Side-chain swaps in a minibinder against a methyltransferase small domain-containing protein

The target is the methyltransferase small domain-containing protein from Candidatus Komeilibacteria.

Target sequence: MSLNAAQKKQMALQRRLHRHKRYSVDIELAPGYTLNGLIVGPGILRPEVTTSLYLARYLFFRNGLYLNKRALDLGSGCGIQGIVLGLYGAKDIVFSDITRESIRNTTENVKRFRLSNNAKIIRSDLFQNIRQKFDRIVFNHPFFPDVPKAGDIFEIATLAPGELIQRFLKNAKTHLYPDGVIVMPYFHLGGPINDPAKQAPKHGYSVRENWRLKIHSGSQQGLVSIYELRLQ

Starting binder sequence: KYTDIIEFVLKSDADGGIFSEDDINELFQLFMELLELRKEYKEKKEEGADEKVLEKIIKKIAKVAKKILKKVKYMLKKQK

In silico complex, binder last:
Amino acid sequence: MSLNAAQKKQMALQRRLHRHKRYSVDIELAPGYTLNGLIVGPGILRPEVTTSLYLARYLFFRNGLYLNKRALDLGSGCGIQGIVLGLYGAKDIVFSDITRESIRNTTENVKRFRLSNNAKIIRSDLFQNIRQKFDRIVFNHPFFPDVPKAGDIFEIATLAPGELIQRFLKNAKTHLYPDGVIVMPYFHLGGPINDPAKQAPKHGYSVRENWRLKIHSGSQQGLVSIYELRLQ
Amino acid sequence: KYTDIIEFVLKSDADGGIFSEDDINELFQLFMELLELRKEYKEKKEEGADEKVLEKIIKKIAKVAKKILKKVKYMLKKQK
């Protein structure tokens, strides 16, 4: 499996941006609503220059989707998605990531945003260490179709062979309450292999594209979608 | 102000929703377009872009702002 030229160009740009040290960033969720002082650990996926931004904004505006619900932020990275869920109405949040670096970063931000009392933080490969069911699962999955190098936190966050999304879609079924919803973004430059709209129906999910934006600015130009997946 | 609109929509959705999901999604789409255009303007200005390029982006921002107000007006009228 290998990336095409446009995918390689995007990955090279993003890798350069991800050679960063620990920093703090303010995230504008909407006009007049800013998530202030979010810490991003060294090399952790930067929310302000990736699809993470648009997923966070979606979750802010769609807070009715998770009000008083139990939610999972799978692949949490710095924790931005679960923090938005917790600040804007989720009952309980589980944050999970496969890398120790992400768990450390998520843990710091959960404390900073005063969410410790209704949050659990679990290191897990997808659902391997997660026994709970959820009303809402948010997964900002790796989009680009290649095998990540072991120990490379940037590649683990951005690259996946098609087997990852298949394992996720299969195993999420036993971790959803009735009427549970999965929220997944997609940057269409990633192609079909990791596209939830192409893959989820094969596992019995319906897919609704609630949002679509053509991104013109910054380091990620192209089409982004946000999908809601439901078991049929 | 946009914050008043956003606060109203969020509060109205808290108790089962006064507005339809489709109306909320359309308003969300317009706000996301607005934020993207504001980001594009700032980036082009920092890059030293031509005044003509910046004016084109400003016109797009104004157009989206008008659509937001029109959509909010429609949503409020629908409630009556």
């Amino acid at each position: 499996m290998s990336l095409n030229a446009a995918q390689k160009k995007q990955m090279a740009l993003q890798r350069r941006l991800h050679r960063h040290k620990r920093y703090s960033v303010d995230i504008e969720l909407a006009p007049g609503y800013t998530l202030n002082g979010l810490i991003v650990g060294p090399g952790i996926l930067r929310p302000e220059v990736t699809t993470s931004l648009y997923l966070a904004r979606y979750l802010f505006f769609r807070n009715g989707l998770y009000l008083n619900k139990r939610a999972l932020d799978l692949g949490s990275g710095c924790g931005i998605q679960g923090i938005v869920l917790g600040l804007y109405g989720a009952k309980d949040i589980v944050f999970s990531d496969i890398t120790r670096e992400s768990i450390r970063n998520t843990t710091e931000n959960v404390k900073r945003f005063r969410l410790s009392n209704n949050a659990k933080i679990i290191r897990s490969d997808l659902f391997q260490n997660i026994r709970q069911k959820f009303d809402r699962i948010v997964f900002n999955h790796p989009f680009f179709p290649d095998v990540p190098k072991a120990g490379d936190i940037f590649e683990i966050a951005t690259l996946a062979p098609g087997e990852l999304i298949q394992r996720f879609l299969k195993n999420a079924k036993t971790h959803l309450y009735p009427d549970g919803v999965i929220v997944m973004p997609y940057f269409h430059l990633g192609g079909p292999i990791n596209d939830p709209a192409k893959q989820a129906p094969k596992h019995g999910y319906s897919v609704r594209e609630n949002w679509r934006l053509k991104i013109h600015s910054g380091s990620q130009q192209g089409l982004v979608s946000i999908y809601e997946l439901r078991l049929q | 102000k946009y914050t008043d609109i956003i606060e109203f929509v969020l509060k109205s959705d808290a108790d089962g929703g006064i507005f339809s999901e489709d109306d909320i999604n359309e308003l969300f789409q317009l706000f996301m377009e607005l934020l993207e255009l504001r980001k594009e303007y700032k980036e082009k200005k920092e890059e030293g872009a031509d005044e003509k390029v910046l004016e084109k982006i400003i016109k797009k921002i104004a157009k989206v702002a008008k659509k937001i107000l029109k959509k909010v007006k429609y949503m409020l009228k629908k409630q009556k």

All structures and binding effects here are computed rather than measured, and may be mistaken.

1. The first round makes L10R/N25L. The binder's L10, in helix 1, rests on target F60, while its N25, in helix 2, only grazes target R62, R208 and N210. Relative to the starting design, the pair is predicted to strengthen the association. R10 lies against target F60 and F61 and hydrogen-bonds to N63 and the F60 backbone, and L25 meets target Y58, R62 and N210. Arginine's greasy stem and polar tip may suit this mixed surface, or leucine may fill space that asparagine leaves open. Both swaps enter the running best.

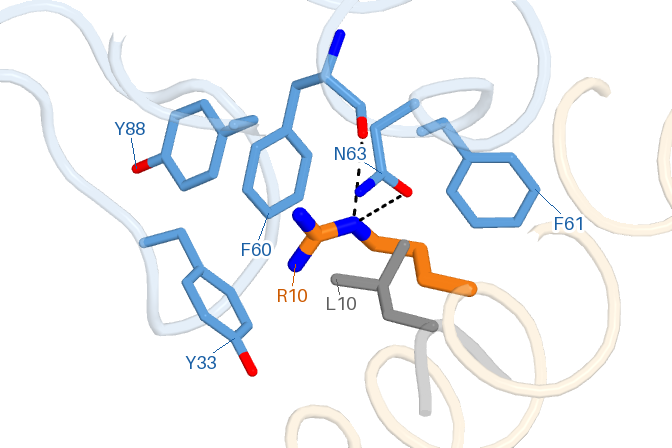
L10R beside target F60, F61 and N63, with the old side chain gray, the new one orange and target residues blue. The close-ups each come from a single predicted structure, whose polar contacts are dashed; the description keeps to bonds found in a majority of the models.

2. F28Q/E36D changes helix 2, where F28 sits against target R57, Y58, F61 and W211, and E36 hydrogen-bonds to target Y54 and S217. After these swaps, the binder is predicted to hold on more loosely than the running best does. Q28 retains only target F61 and W211, and D36 keeps the bond to target Y54 but not S217. Removing a ring from an aromatic pocket is a plausible cause, though this round cannot separate the swaps. The pair is dropped.

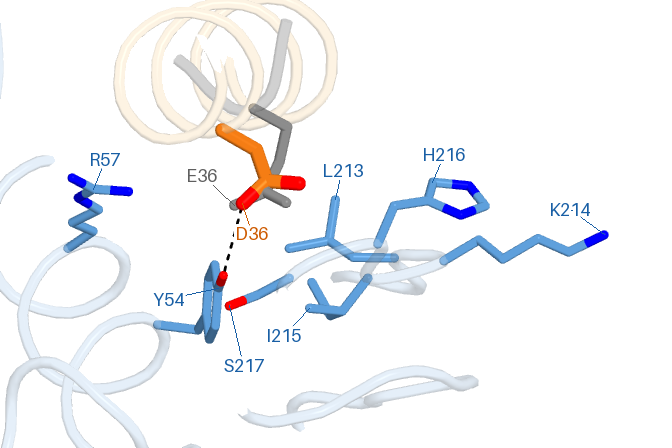
E36D near target Y54, I215, H216 and S217.

3. E36D/E40L again shortens the glutamate that bonds to target Y54 and S217, and replaces E40, a helical turn away, which has no lasting target contact. Predicted binding rises. D36 now touches target I215 and hydrogen-bonds to S217 and the backbone of H216 and S217, while L40 lies over H216 and S217. The binder's K39 and E43 also gain contact with target S217. The shorter acid and the leucine may together seat this target loop against the helix. Both are carried forward.

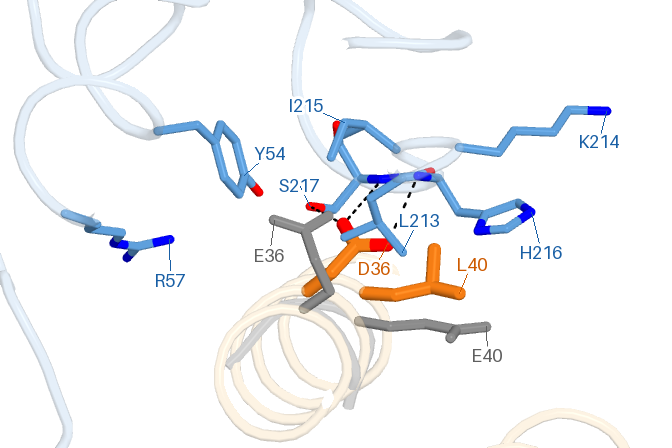
E36D/E40L beside target Y54, I215, H216 and S217.

4. E21L/L40A alters two distant sites on helix 2. E21 forms salt bridges with target R62 and R208, despite lying near the like-charged target E228, and L40 covers target H216 and S217. Relative to the running best, the swaps weaken the modelled association. L21 still touches target R62 but cannot pair with its charge, and A40 scarcely reaches the loop. Either loss could account for the result, and neither swap is kept.

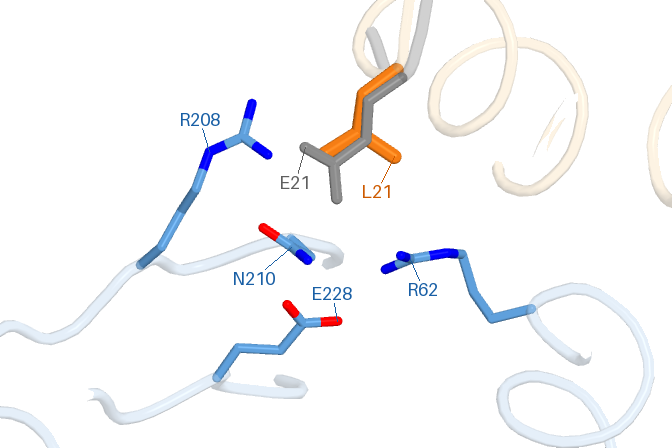
E21L among target R62, R208, N210 and E228.

5. F31H/L40F replaces the helix 2 ring that contacts target P31 and F61, along with the leucine on target H216 and S217. The binder is expected to grip more loosely than the running best does. H31 keeps only target P31, F40 keeps only target H216, and helix 1 loses some contact with target G32 and Y33. Histidine may be too polar for its site, or phenylalanine may fit the loop poorly. The running best stands.

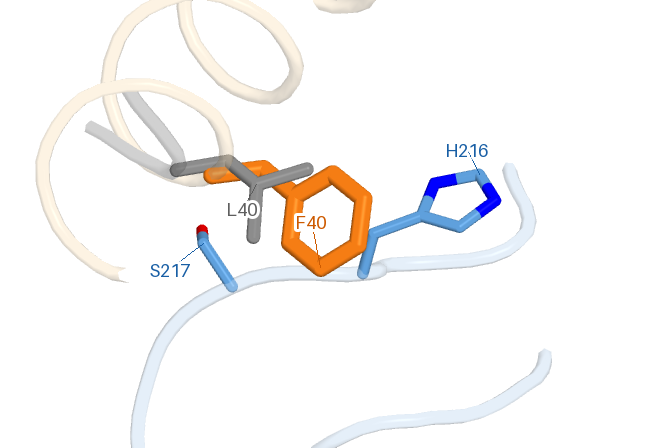
L40F beside target H216 and S217.

6. D22Q removes a helix 2 charge that pairs with target R208. Predicted binding stays about level. Q22 makes only glancing contact with that arginine, so the salt bridge appears to contribute little, perhaps because the binder's E21 also pairs with it. The swap is not adopted.

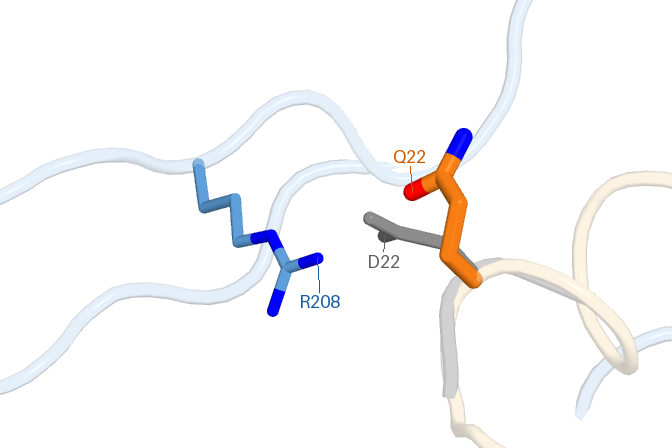
D22Q beside target R208.

7. I6V trims a helix 1 side chain nestled among target P31, Y33, F60 and F61. Relative to the running best, it weakens the computed association. V6 touches target A30 in place of P31, and the binder's T3 loses its contact with target G32 and its backbone hydrogen bond to target Y33. In this setting, isoleucine's extra carbon may help position the start of the helix. I6 stays.

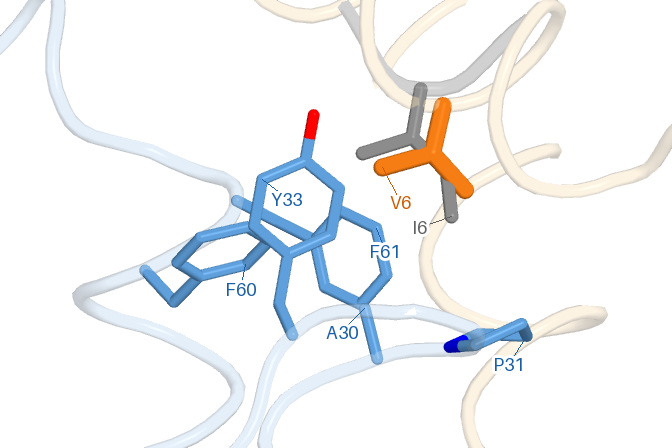
I6V among target A30, P31, Y33, F60 and F61.

8. I6P/D36K changes the same isoleucine, together with the aspartate that bonds to target H216 and S217. The binder is predicted to hold on far more loosely than the running best does. The complex cannot be modelled reliably, so the new contacts are unknown. On general grounds, proline could disrupt helix 1, and lysine cannot accept hydrogen bonds as aspartate does. Both are discarded.

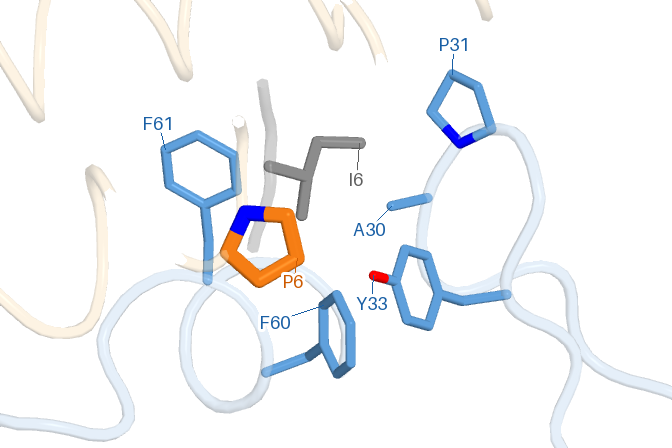
I6P, with the variant laid onto the earlier design's pose, near target P31, Y33, F60 and F61.

9. I6V/L27I combines the trim beside target P31 and Y33 with a swap of helix 2's L27, which leans on target F61. Modelled binding stays about level. V6 again trades target P31 for A30, and I27 has no persistent target contact. Since I6V alone lowers predicted binding, L27I seems to compensate, though the contacts do not show how. The running best is unchanged.

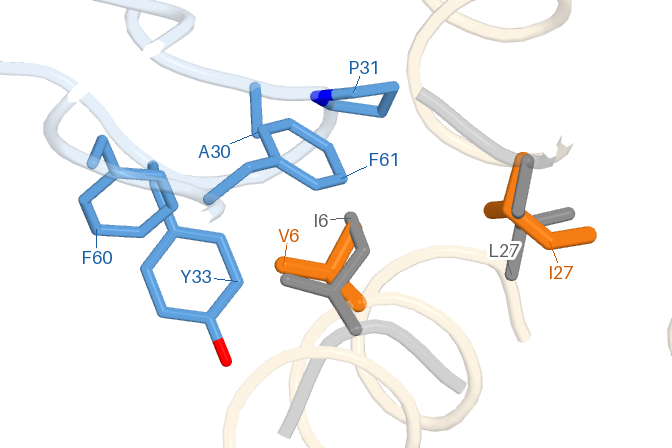
I6V/L27I near target A30, P31, Y33 and F61.

10. L27K/E43L replaces the leucine on target F61 and, farther along helix 2, a glutamate that touches target S217 and hydrogen-bonds to the G218 backbone. Relative to the running best, the pair greatly weakens the predicted association. K27 finds no stable partner on the target, and L43 keeps target S217 but loses the hydrogen bond. A charge at a hydrophobic position, the missing bond, or both may be responsible. Neither swap is retained.

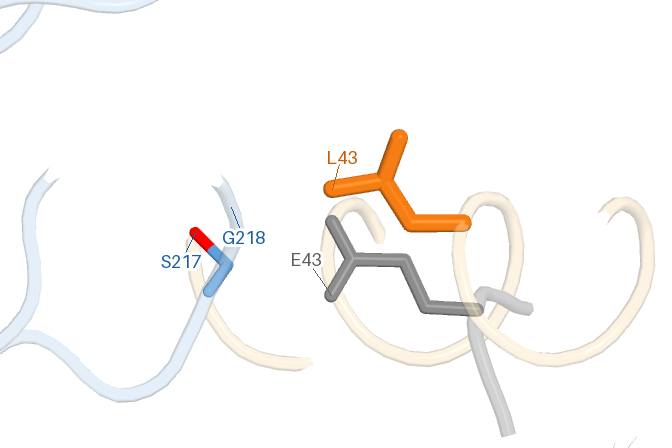
E43L beside target S217 and G218.

11. E7D shortens a helix 1 glutamate that lies against target Y33 and hydrogen-bonds to it. After the swap, the binder is predicted to hold on more tightly than the running best does. D7 keeps the hydrogen bond without resting on the tyrosine. Elsewhere, binder L35 gains target A30, while binder I6 loses target F60. The contacts offer no clear explanation, but a shorter side chain may give up less freedom in making the bond. E7D joins the running best.

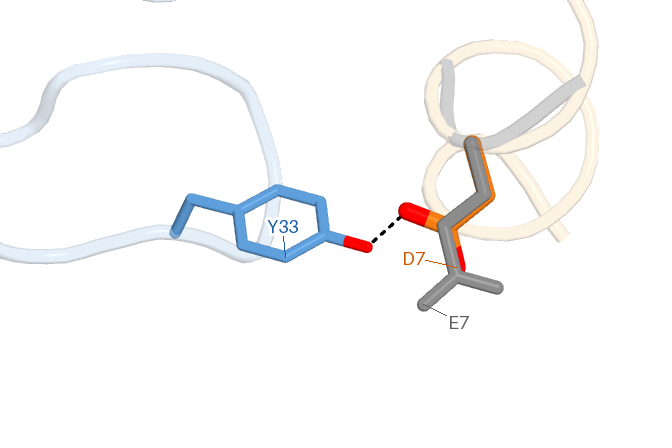
E7D beside target Y33.

12. F28Q, now alone, replaces the ring set among target R57, Y58, F61 and W211. Computed binding drops. Q28 still touches target F61 and W211 and adds a hydrogen bond to the F61 backbone, but loses R57 and Y58. The binder's Q29 also loses its bond to target W211. The new polar contact apparently cannot make up for the ring's broad nonpolar surface, and F28 stays.

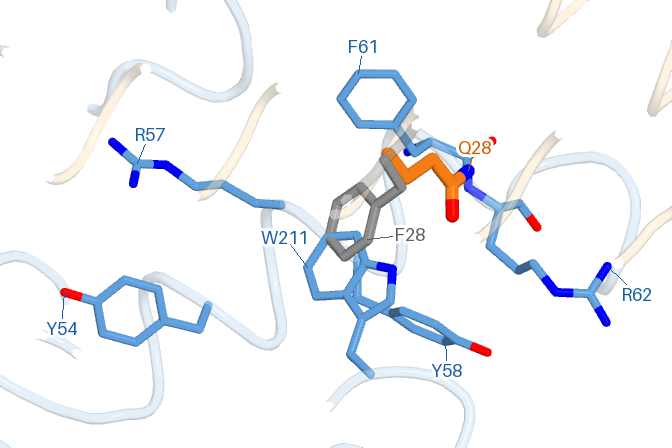
F28Q among target R57, Y58, F61 and W211.

13. A14K/M32V changes a helix 1 alanine that just brushes target G64 and L67, and a helix 2 methionine that contacts target Y54, R57 and W211. Relative to the running best, the swaps are predicted to weaken the association. K14 reaches target L67, but V32 loses target R57, and binder D13 loses contacts with target R62 and G64. Valine may be too short for its site, or lysine may disturb its neighbour. The pair is set aside.

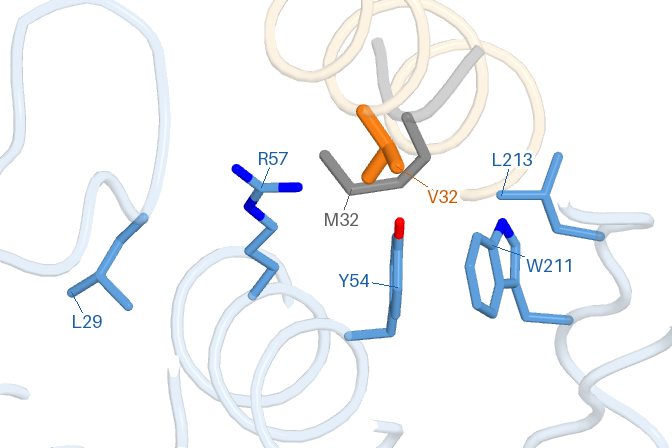
M32V near target Y54, R57 and W211.

14. R38W/E43N alters helix 2 at R38, which hardly meets target P31, and at E43, which engages target S217 and the G218 backbone. The binder is expected to hold on much more loosely than the running best does. W38 makes no sustained target contact, and N43 only skims target G218. Asparagine may lack the reach to secure the loop, although the bulky tryptophan could carry its own cost. Both swaps are dropped.

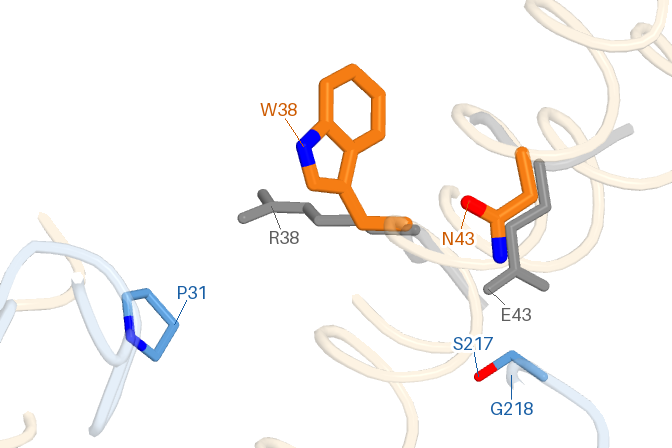
R38W/E43N with target P31, S217 and G218.

15. D36E/L40N changes the aspartate that engages target I215, H216 and S217, and the leucine resting on target H216. Predicted binding drops. E36 hydrogen-bonds to target Y54 and S217 but not to the loop backbone, and N40 has no lasting contact. This roughly mirrors round 3 and again suggests that aspartate and leucine suit the loop, without showing which matters more. D36 and L40 remain.

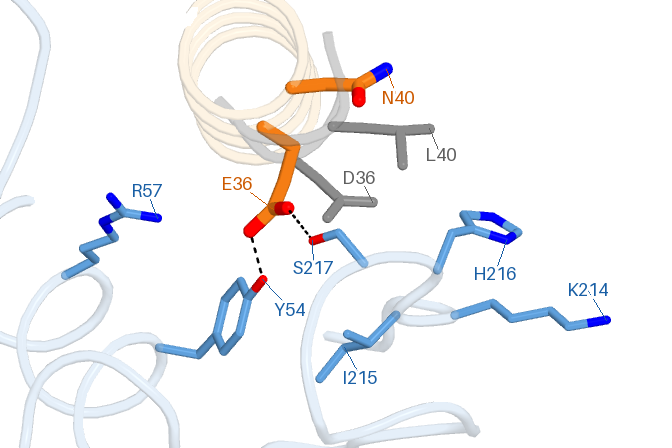
D36E/L40N beside target Y54, I215, H216 and S217.

16. Y2K/L27Q replaces a helix 1 tyrosine lying on target P31 and the helix 2 leucine that by now only grazes target F61. Relative to the running best, the pair greatly weakens the modelled association. K2 still touches target P31, Q27 has no steady partner, and binder I24 loses target F61. Lysine may be a poor substitute for a ring against proline. Alternatively, L27 may support the binder's own fold, which would also fit the results with lysine and isoleucine there. Neither swap is kept.

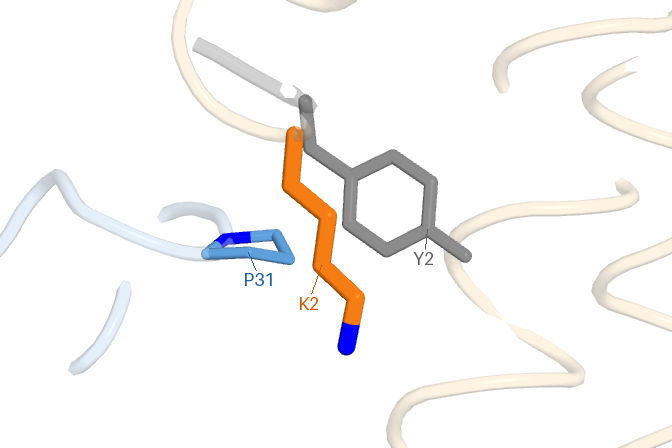
Y2K beside target P31.

The best design overall carries E7D/L10R/N25L/E36D/E40L. It is predicted to bind far better than the starting design, with a confidently modelled interface.

Final binder sequence: KYTDIIDFVRKSDADGGIFSEDDILELFQLFMELLDLRKLYKEKKEEGADEKVLEKIIKKIAKVAKKILKKVKYMLKKQK

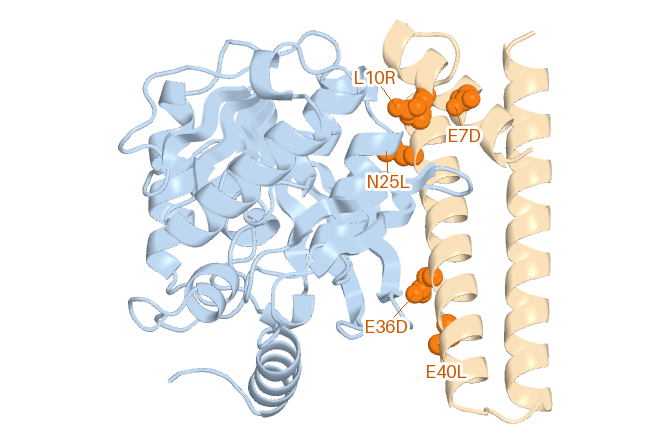
The final complex, with the target pale blue, the binder pale orange and the side chains that differ from the start shown as orange spheres.

Against this target, the predictions favor a hydrophobic centre bordered by polar contacts. The binder's F28, F31, M32 and L35 cover the patch formed by target P31, Y54, R57, Y58, F61 and W211, with the clearest evidence for a ring at position 28. On helix 1, single swaps favor isoleucine at 6 and aspartate at 7, both beside target Y33. Arginine at 10 and leucine at 25, near target F60 to N63, are favored as a pair. So are aspartate at 36 and leucine at 40, against the target loop at H216 and S217.

The predictions also favor keeping the binder's Y2, E21, L27, F31, M32 and E43, although each is changed only alongside another swap. E21 pairs with target R62 and R208, and E43 reaches the target G218 backbone, whereas the charge of binder D22 appears dispensable. The changes they suggest avoiding are polar or charged residues at the hydrophobic positions, side chains that lose hold of the target loop, and proline in helix 1 combined with lysine at 36.